The target, a SnoaL-like domain-containing protein from Actinomycetota: MTEYNTPEMHQIEMLLYKYCDYVDRIATEELHDLFSEDAVIDYGFNRIFSGREAIVNLLSSRLCLYSATSHHLSNVQITNLTTNTAECSSYIYAWHQLENGSTAEVWGRYFDQVVKENTSWKISKRTIRAAGSRGFTTPDNLPSAFEPIVRNQG

The starting binder, a nanobody: QVQLVESGGGSVQAGGSLRLSCAASGSTSSIIFKAWFRQAPGKGREGVAVIAKGPAEADAVKGRFTISQDNAKNTLYLQMNSLKPEDTAMYYCAARTKIPPFWDPFDPDAYNYWGQGTQVTVSS

Predicted starting complex, target first:
């Protein structure tokens, strides 16, 4: 089905919004249900994490180091929608706070592949790239804290 | 500005336990992340456990090792249970001050202060 505002498109958008809610609450069991068993997350700079269990463990262990986080997802575009697959792009803003009150943030993009398993849509691949960040260090062996979004030459 | 000193290493038979300690001194209030790393012969340093607001342990040691801290004593701990020969390594205490790294807190590049290390040897 390819009509705008279909039940499938709404379910896919809700999947993406649930991710933000669940990571900010560190809702590990709920996060587990958002990914396919063989899901992949690509954080850039060759940082690729494969498998639902590895992904959920990475997310929960990283997020619990902050006293607060706030993930805000917007500008969802759904393309190549079939009965049981789709591609999505979205914007993500993620704010982080440490116990000492300092903050860090990233402005980025998610490029997702989603699949419908039985009656539920799940993330099967997520590629994360950044437009910019503030408050995070740049590792010595990398040109930036995050792998950047590829921009067209003007 | 921050000094880290590990202790508690030693030799133990497989299945045994050890508790490592890391005493921090200097500008300890600037520390935002603390961690244990290990390095086996011929390998790079690998993250074992990290702590900031809460703790996290690497998959290879989850369920066996526990990181904790006592802020009143400025001391970081690693409780290691059910030790295996593959846990044999030099164990390092590490700290990050001021600004957090985004990416993997188990990456050694995330930390700007290091101790000298304490050897742990697990025999079969």
């Amino acid at each position: 089905m390819t009509e705008y505002n279909t039940p499938e498109m709404h379910q896919i958008e809700m999947l993406l919004y649930k991710y933000c809610d669940y990571v900010d609450r560190i809702a590990t069991e709920e996060l587990h249900d958002l990914f396919s068993e063989d899901a992949v997350i690509d954080y850039g700079f060759n940082r690729i994490f494969s498998g639902r269990e590895a992904i959920v463990n990475l997310l929960s262990s990283r997020l619990c180091l902050y006293s607060a986080t706030s993930h805000h997802l917007s500008n969802v575009q759904i393309t190549n929608l079939t009965t049981n697959t789709a591609e999505c792009s979205s914007y993500i803003y993620a704010w982080h706070q440490l116990e000492n009150g300092s903050t860090a943030e990233v402005w980025g993009r998610y490029f997702d592949q989603v699949v419908k398993e039985n009656t539920s849509w799940k993330i099967s691949k997520r590629t994360i790239r950044a437009a910019g960040s503030r408050g995070f260090t740049t590792p010595d062996n990398l040109p930036s804290a995050f792998e950047p979004i590829v921009r067209n030459q003007g | 500005q921050v000094q880290l000193v590990e202790s508690g290493g030693g030799s133990v038979q497989a299945g045994g336990s050890l508790r490592l300690s890391c005493a921090a001194s200097g500008s300890t209030s600037s520390i935002i992340f603390k961690a244990w790393f290990r390095q086996a012969p011929g390998k790079g340093r690998e993250g074992v456990a990290v702590i900031a607001k809460g703790p996290a342990e690497a998959d290879a040691v989850k369920g066996r090792f526990t990181i904790s801290q006592d802020n009143a004593k400025n001391t970081l701990y690693l409780q290691m249970n059910s030790l295996k020969p593959e846990d044999t390594a030099m164990y390092y205490c590490a700290a990050r001050t001021k600004i957090p790294p985004f990416w993997d807190p188990f990456d050694p590049d995330a930390y700007n202060y290091w101790g000298q290390g304490t050897q742990v040897t697990v025999s079969s």

Numbering runs sequentially along each chain rather than by an antibody scheme. The site centres on the target's Leu65, which the binder surrounds with Phe33 from CDR1, Val50 and Ala52 from CDR2, and Pro105 from CDR3. The CDR2 backbone hydrogen-bonds to target Cys64 and Leu65, while CDR3 reaches the target's aromatic Tyr43, Phe136 and Phe146. Every structure here, and every gain or loss in affinity, is a computational estimate rather than a measurement.

The first mutant has histidine in place of Lys53, which hydrogen-bonds to the backbone of target Leu65, rests against Tyr66 and Ser67, and forms a salt bridge with Glu99. This mutation is expected to enhance affinity greatly, and it is carried forward. His53 keeps the backbone bond and both neighbours but trades the salt bridge for a hydrogen bond, while binder Phe102 loses target Phe146. A compact ring may suit this spot better than a flexible chain, though the contacts hardly explain so large a gain.

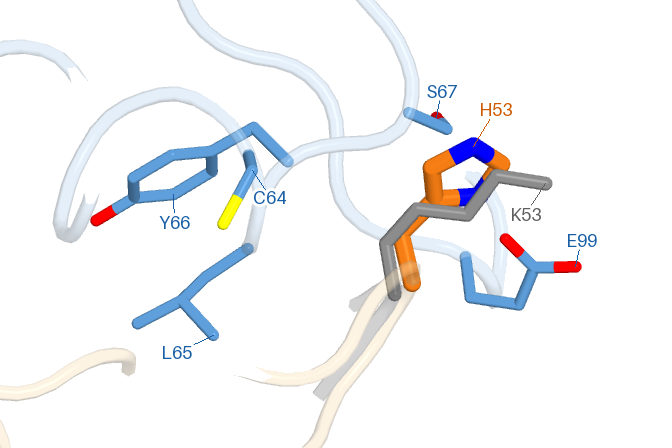
Histidine (orange) in place of Lys53 (gray), with target residues Cys64 to Ser67 and Glu99 in blue. In every panel, a dashed line is a polar contact in that particular model; the text counts only contacts that most of the models share.

Next comes serine in place of Ala56, whose methyl group lies against target Ser61. The change is expected to reduce affinity. Ser56 finds no stable partner and binder Phe33 loses target Leu98, although CDR3 picks up contacts elsewhere. The added hydroxyl may favour water over this helix surface.

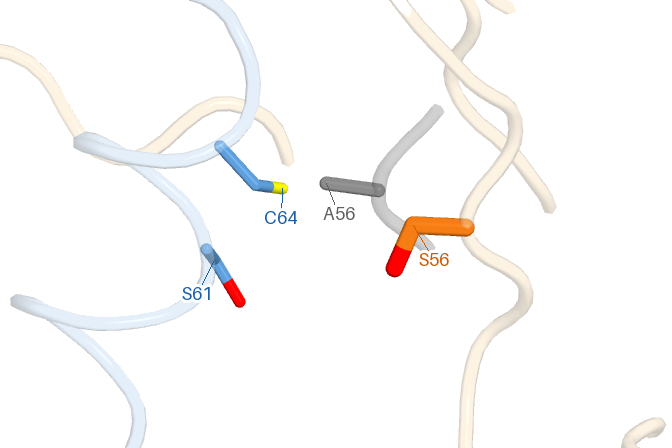
Serine in place of Ala56, beside target Ser61 and Cys64.

Threonine in place of Val50 alters a side chain that touches target Leu65. It is expected to reduce affinity sharply, and the mutant cannot be placed reliably on the target. Since the two residues are nearly the same shape, the likely problem is a hydroxyl where the leucine had a hydrophobic neighbour.

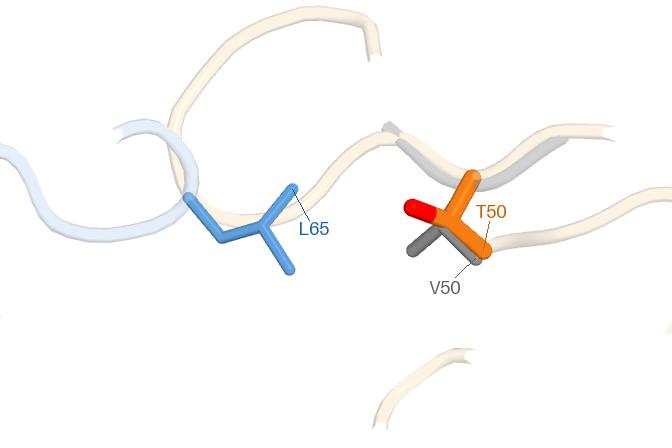
Threonine in place of Val50, overlaid on the earlier design's pose near target Leu65.

A double mutant puts leucine in place of Ile32, which touches target Leu98, and isoleucine in place of Trp103, which lies against target Tyr43 and Arg47 and makes a backbone hydrogen bond to Arg62. Together they are expected to reduce affinity. Leu32 still reaches Leu98, but Ile103 only grazes Arg62, and the backbone bond from binder His53 moves from target Leu65 to Cys64. Losing the broad indole ring is a plausible cause, but neither mutation is tested alone.

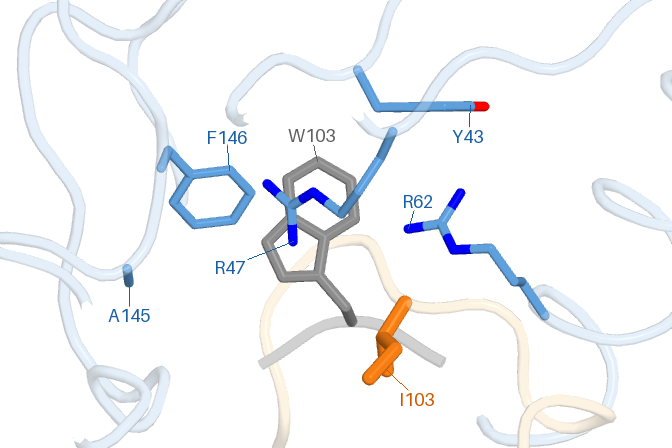
Isoleucine in place of Trp103, with target Tyr43, Arg47, Arg62 and Phe146.

Glycine in place of Ala52 removes a methyl group that contacts target Leu65. This is expected to enhance affinity, so Gly52 joins His53 in the best design so far. The glycine hardly meets Leu65, but binder Phe102 regains target Phe146, and binder Asp104 settles against target Phe49 and Leu58. Less bulk here may let CDR3 sit closer.

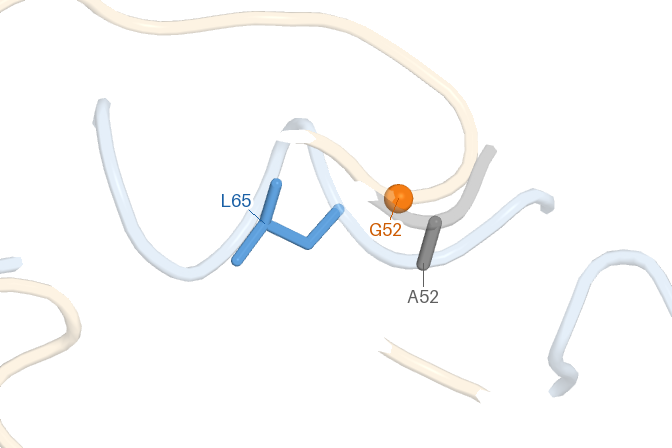
Glycine in place of Ala52, next to target Leu65.

On that background, serine is tried in place of Val50, still a neighbour of target Leu65. The mutation is expected to reduce affinity. Ser50 scarcely reaches the leucine, and binder Asp104 loses target Phe49. As with threonine, a polar group seems a poor substitute for valine's hydrocarbon.

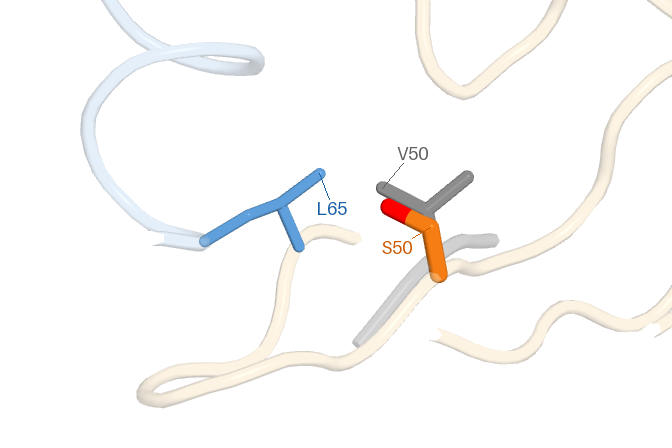
Serine in place of Val50, next to target Leu65.

Another mutant combines threonine in place of Gly54, whose backbone bonds to target Cys64, with isoleucine in place of Phe106, which rests on target Ser61. The pair is expected to reduce affinity. Thr54 preserves the backbone bond, but Ile106 has no lasting contact, and binder Ala56 also leaves Ser61. The lost ring or a more constrained CDR2 backbone could be responsible; the two cannot be separated here.

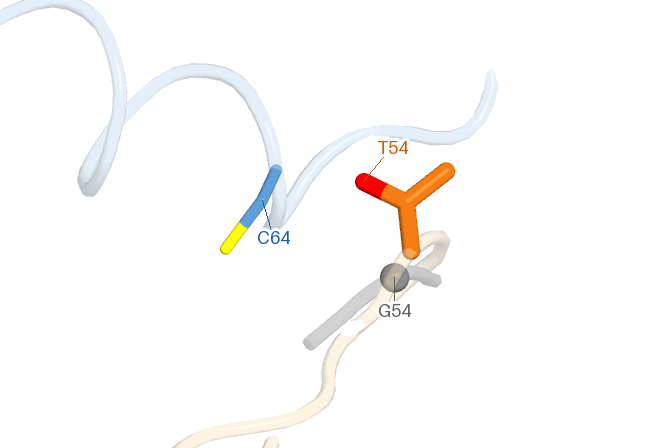
Threonine in place of Gly54, beside target Cys64.

Aspartate in place of Gly52 adds a charged side chain where the binder only brushes target Leu65. It is expected to reduce affinity severely, and no dependable pose emerges. With glycine preferred even to alanine, the position probably has little room, and burying a carboxylate beside leucine would add to the cost.

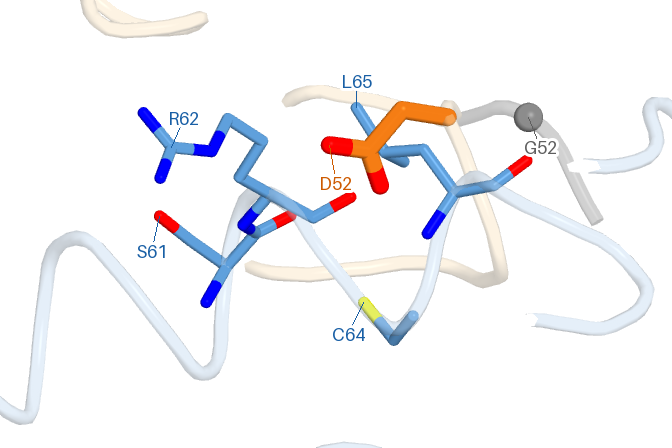
Aspartate in place of Gly52, overlaid on the earlier design's pose with target Ser61, Arg62, Cys64 and Leu65.

Two CDR3 mutations come together: leucine in place of Ile99 and glycine in place of Pro105. Ile99 touches target Leu98, Ala104 and Phe136 and hydrogen-bonds to Thr137, while Pro105 lies against target Ser61, Arg62 and Leu65. The combination is expected to enhance affinity, and both enter the best design so far. The binder shifts, leaving Leu99 against target Thr137 and giving Gly105 a backbone hydrogen bond to target Ser61. In CDR2, Val50 moves from target Leu65 to Ser61, His53 adds a backbone bond to target Cys64, and Ala56 reaches target Ser60. Glycine offers flexibility and an amide hydrogen that proline lacks, which may permit this reseating, but the gain belongs to the pair.

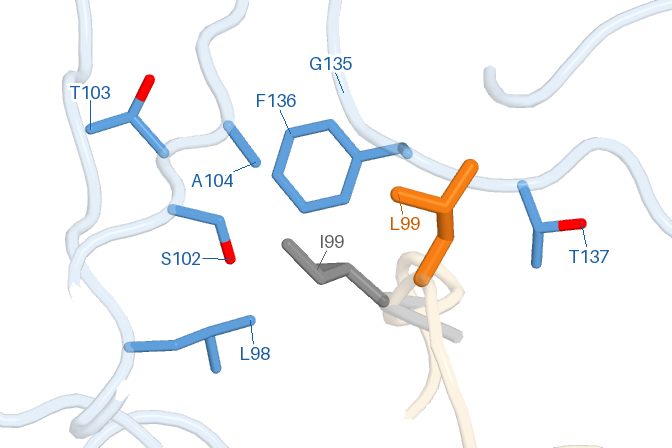
Leucine in place of Ile99, with target Leu98, Ala104, Phe136 and Thr137 among the residues drawn.

The next mutant has leucine in place of Pro101, which lightly touches target Tyr66, Phe136 and Thr137, and glutamate in place of Pro108, which has no regular partner. These mutations are expected to reduce affinity. Leu101 meets target Val106 and Phe136, while Glu108 stays unengaged. Binder Glu57 and Asp59 lose contacts with target Asn57, and binder Asp104 loses its salt bridge to target Arg47, perhaps outweighing the new packing.

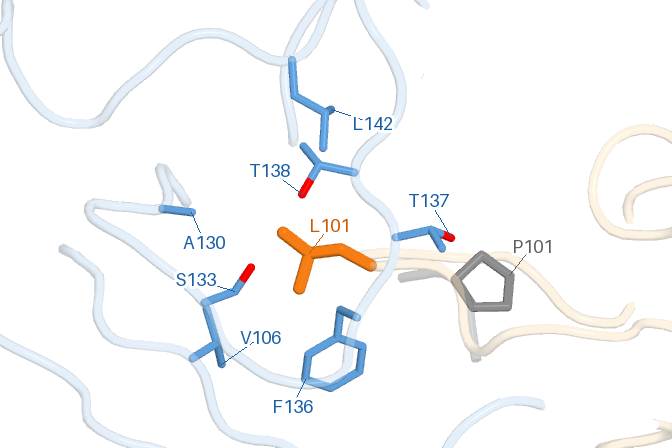
Leucine in place of Pro101, with target Val106, Phe136, Thr137 and Leu142 among its neighbours.

Leucine in place of Pro101 is then tried alone, replacing the same glancing contacts. It too is expected to reduce affinity. Leu101 reaches target Val106, Phe136, Ala145 and Phe146, yet the same contacts with target Asn57 disappear. Proline probably holds a loop shape worth more than the extra hydrophobic surface.

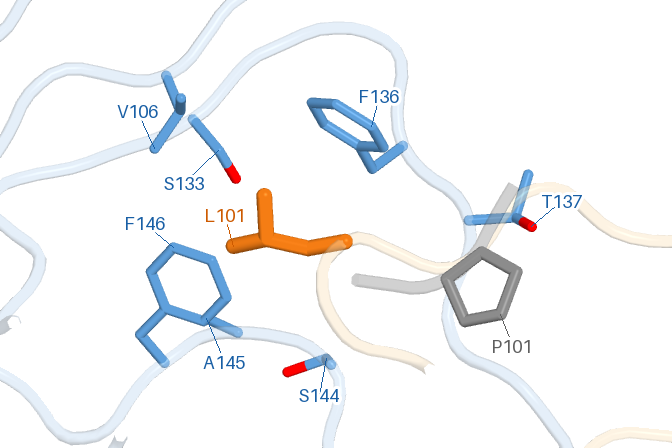
Leucine in place of Pro101, with target Val106, Phe136, Ala145 and Phe146.

Alanine in place of Pro55 changes a CDR2 residue that just skims target Cys64. This is expected to reduce affinity by a wide margin. Ala55 skims Cys64 too, so local contacts do not explain the result, but binder Glu57 loses target Asn57 and binder Leu99 loses target Thr137. The proline ring may fix the turn that presents CDR2.

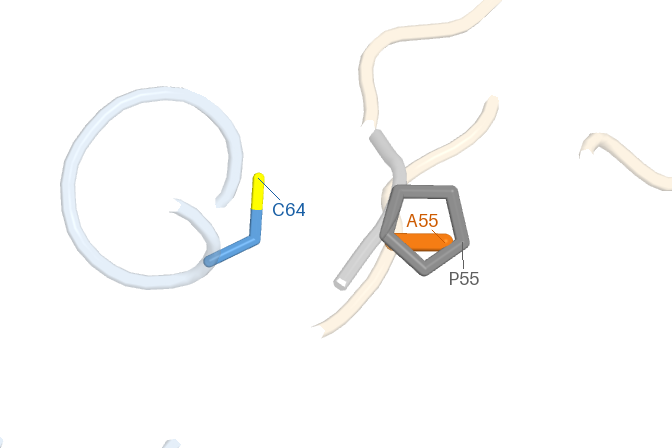
Alanine in place of Pro55, beside target Cys64.

Tyrosine in place of Pro100 is paired with leucine in place of the lightly engaged Pro101. Pro100 nestles against target Tyr66, Leu98 and Phe136 and shares a backbone hydrogen bond with Thr137. Replacing both prolines is expected to reduce affinity greatly. Tyr100 lies along target Thr137 to Pro139 without that bond, and Leu101 meets target Val106, Phe136 and Phe146. CDR2 sheds contacts as well, suggesting that the altered loop disturbs the wider fit.

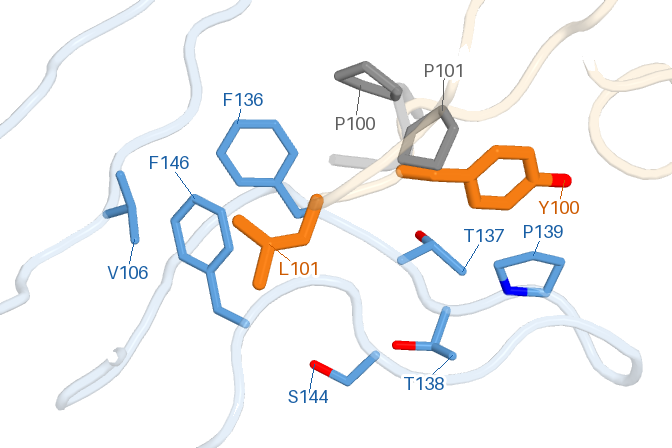
Tyrosine and leucine in place of Pro100 and Pro101, with target Val106, Phe136 to Pro139, and Phe146.

Tyrosine in place of Pro100 alone tests the same spot by target Tyr66, Leu98 and Phe136. Again the change is expected to reduce affinity greatly. Tyr100 touches only target Thr137, and although binder Leu99 takes over the backbone bond, CDR2 loses contacts with target Asn57 and Ser60. Tyrosine seems too large for the niche that proline fills.

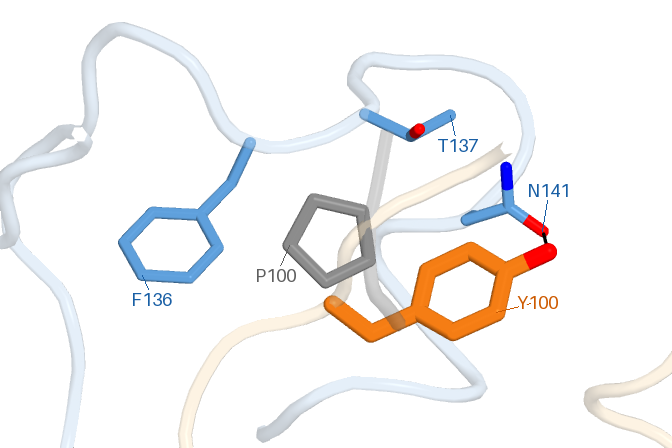
Tyrosine in place of Pro100, with the old binder overlaid on the new pose near target Phe136, Thr137 and Asn141.

In CDR1, alanine in place of Phe33 removes a ring that leans on target Leu65. The mutation is expected to reduce affinity. Ala33 hardly reaches the leucine, and CDR2 loses contacts while CDR3 gains some. A large hydrophobic side chain probably helps cover Leu65.

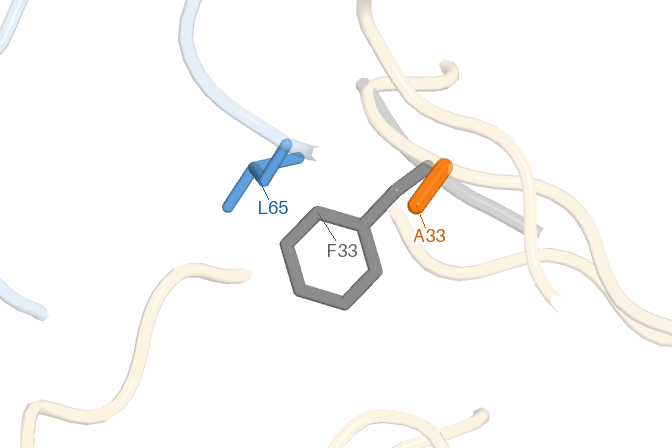
Alanine in place of Phe33, next to target Leu65.

Glycine in place of Asp107 removes a CDR3 carboxylate that pairs with target Arg47. This is expected to reduce affinity. Gly107 makes no persistent contact, and binder Asp104 also loses its salt bridge to Arg47. The two aspartates appear to hold the arginine together.

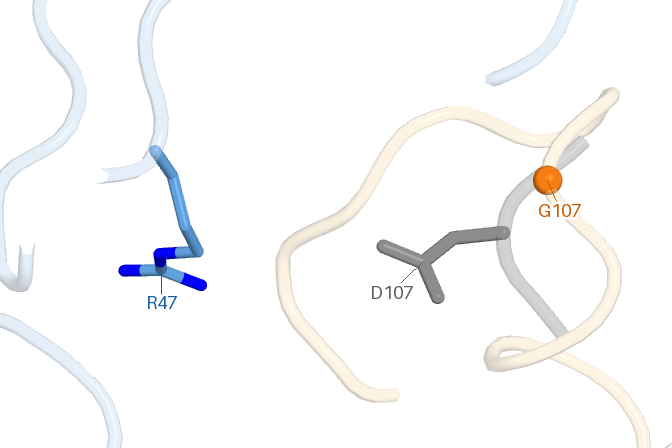
Glycine in place of Asp107, near target Arg47.

Isoleucine in place of Ala58 enlarges a CDR2 residue that grazes target Asn57. It is expected to reduce affinity. Ile58 finds no stable partner, and the flanking Glu57 and Asp59 both lose contacts with that asparagine, perhaps because the branched side chain displaces this stretch of backbone.

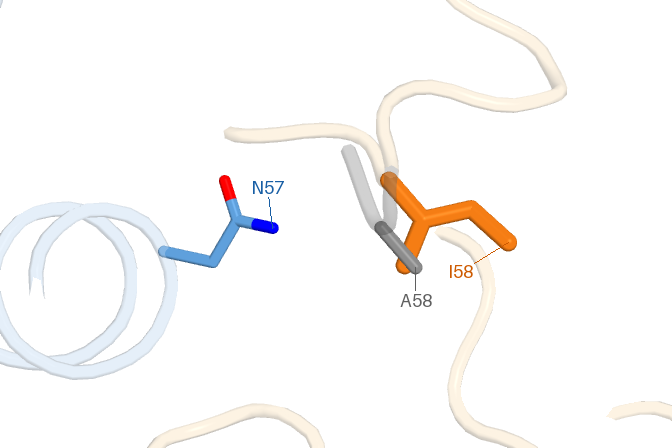
Isoleucine in place of Ala58, near target Asn57.

The best design overall carries Gly52, His53, Leu99 and Gly105, which together are expected to enhance affinity greatly over the start: QVQLVESGGGSVQAGGSLRLSCAASGSTSSIIFKAWFRQAPGKGREGVAVIGHGPAEADAVKGRFTISQDNAKNTLYLQMNSLKPEDTAMYYCAARTKLPPFWDGFDPDAYNYWGQGTQVTVSS

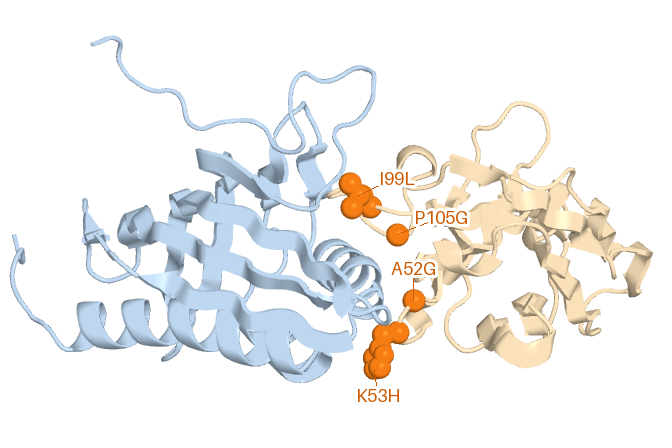
The final complex, with the target pale blue, the binder pale orange and the side chains that differ from the start as orange spheres.

The predictions favour a binder that lays its CDR2 backbone against target Cys64 and Leu65, with glycine at position 52, histidine at 53 to meet target Glu99, and a large hydrophobic ring at 33 beside Leu65. They prefer nonpolar valine at 50 and alanine at 56 and 58, with binder Glu57 and Asp59 bonding to target Asn57. In CDR3, the favoured design fits Pro100 against target Tyr66, Leu98 and Phe136, keeps aromatic rings at 102, 103 and 106, and offers aspartates at 104 and 107 to target Arg47, with Leu99 and Gly105 supported as a pair. The predictions argue against polar groups at 50 and 56, bulk or charge at 52, bulk at 58, and the replacements tried for prolines 55, 100 and 101, even where a new side chain touches more of the target.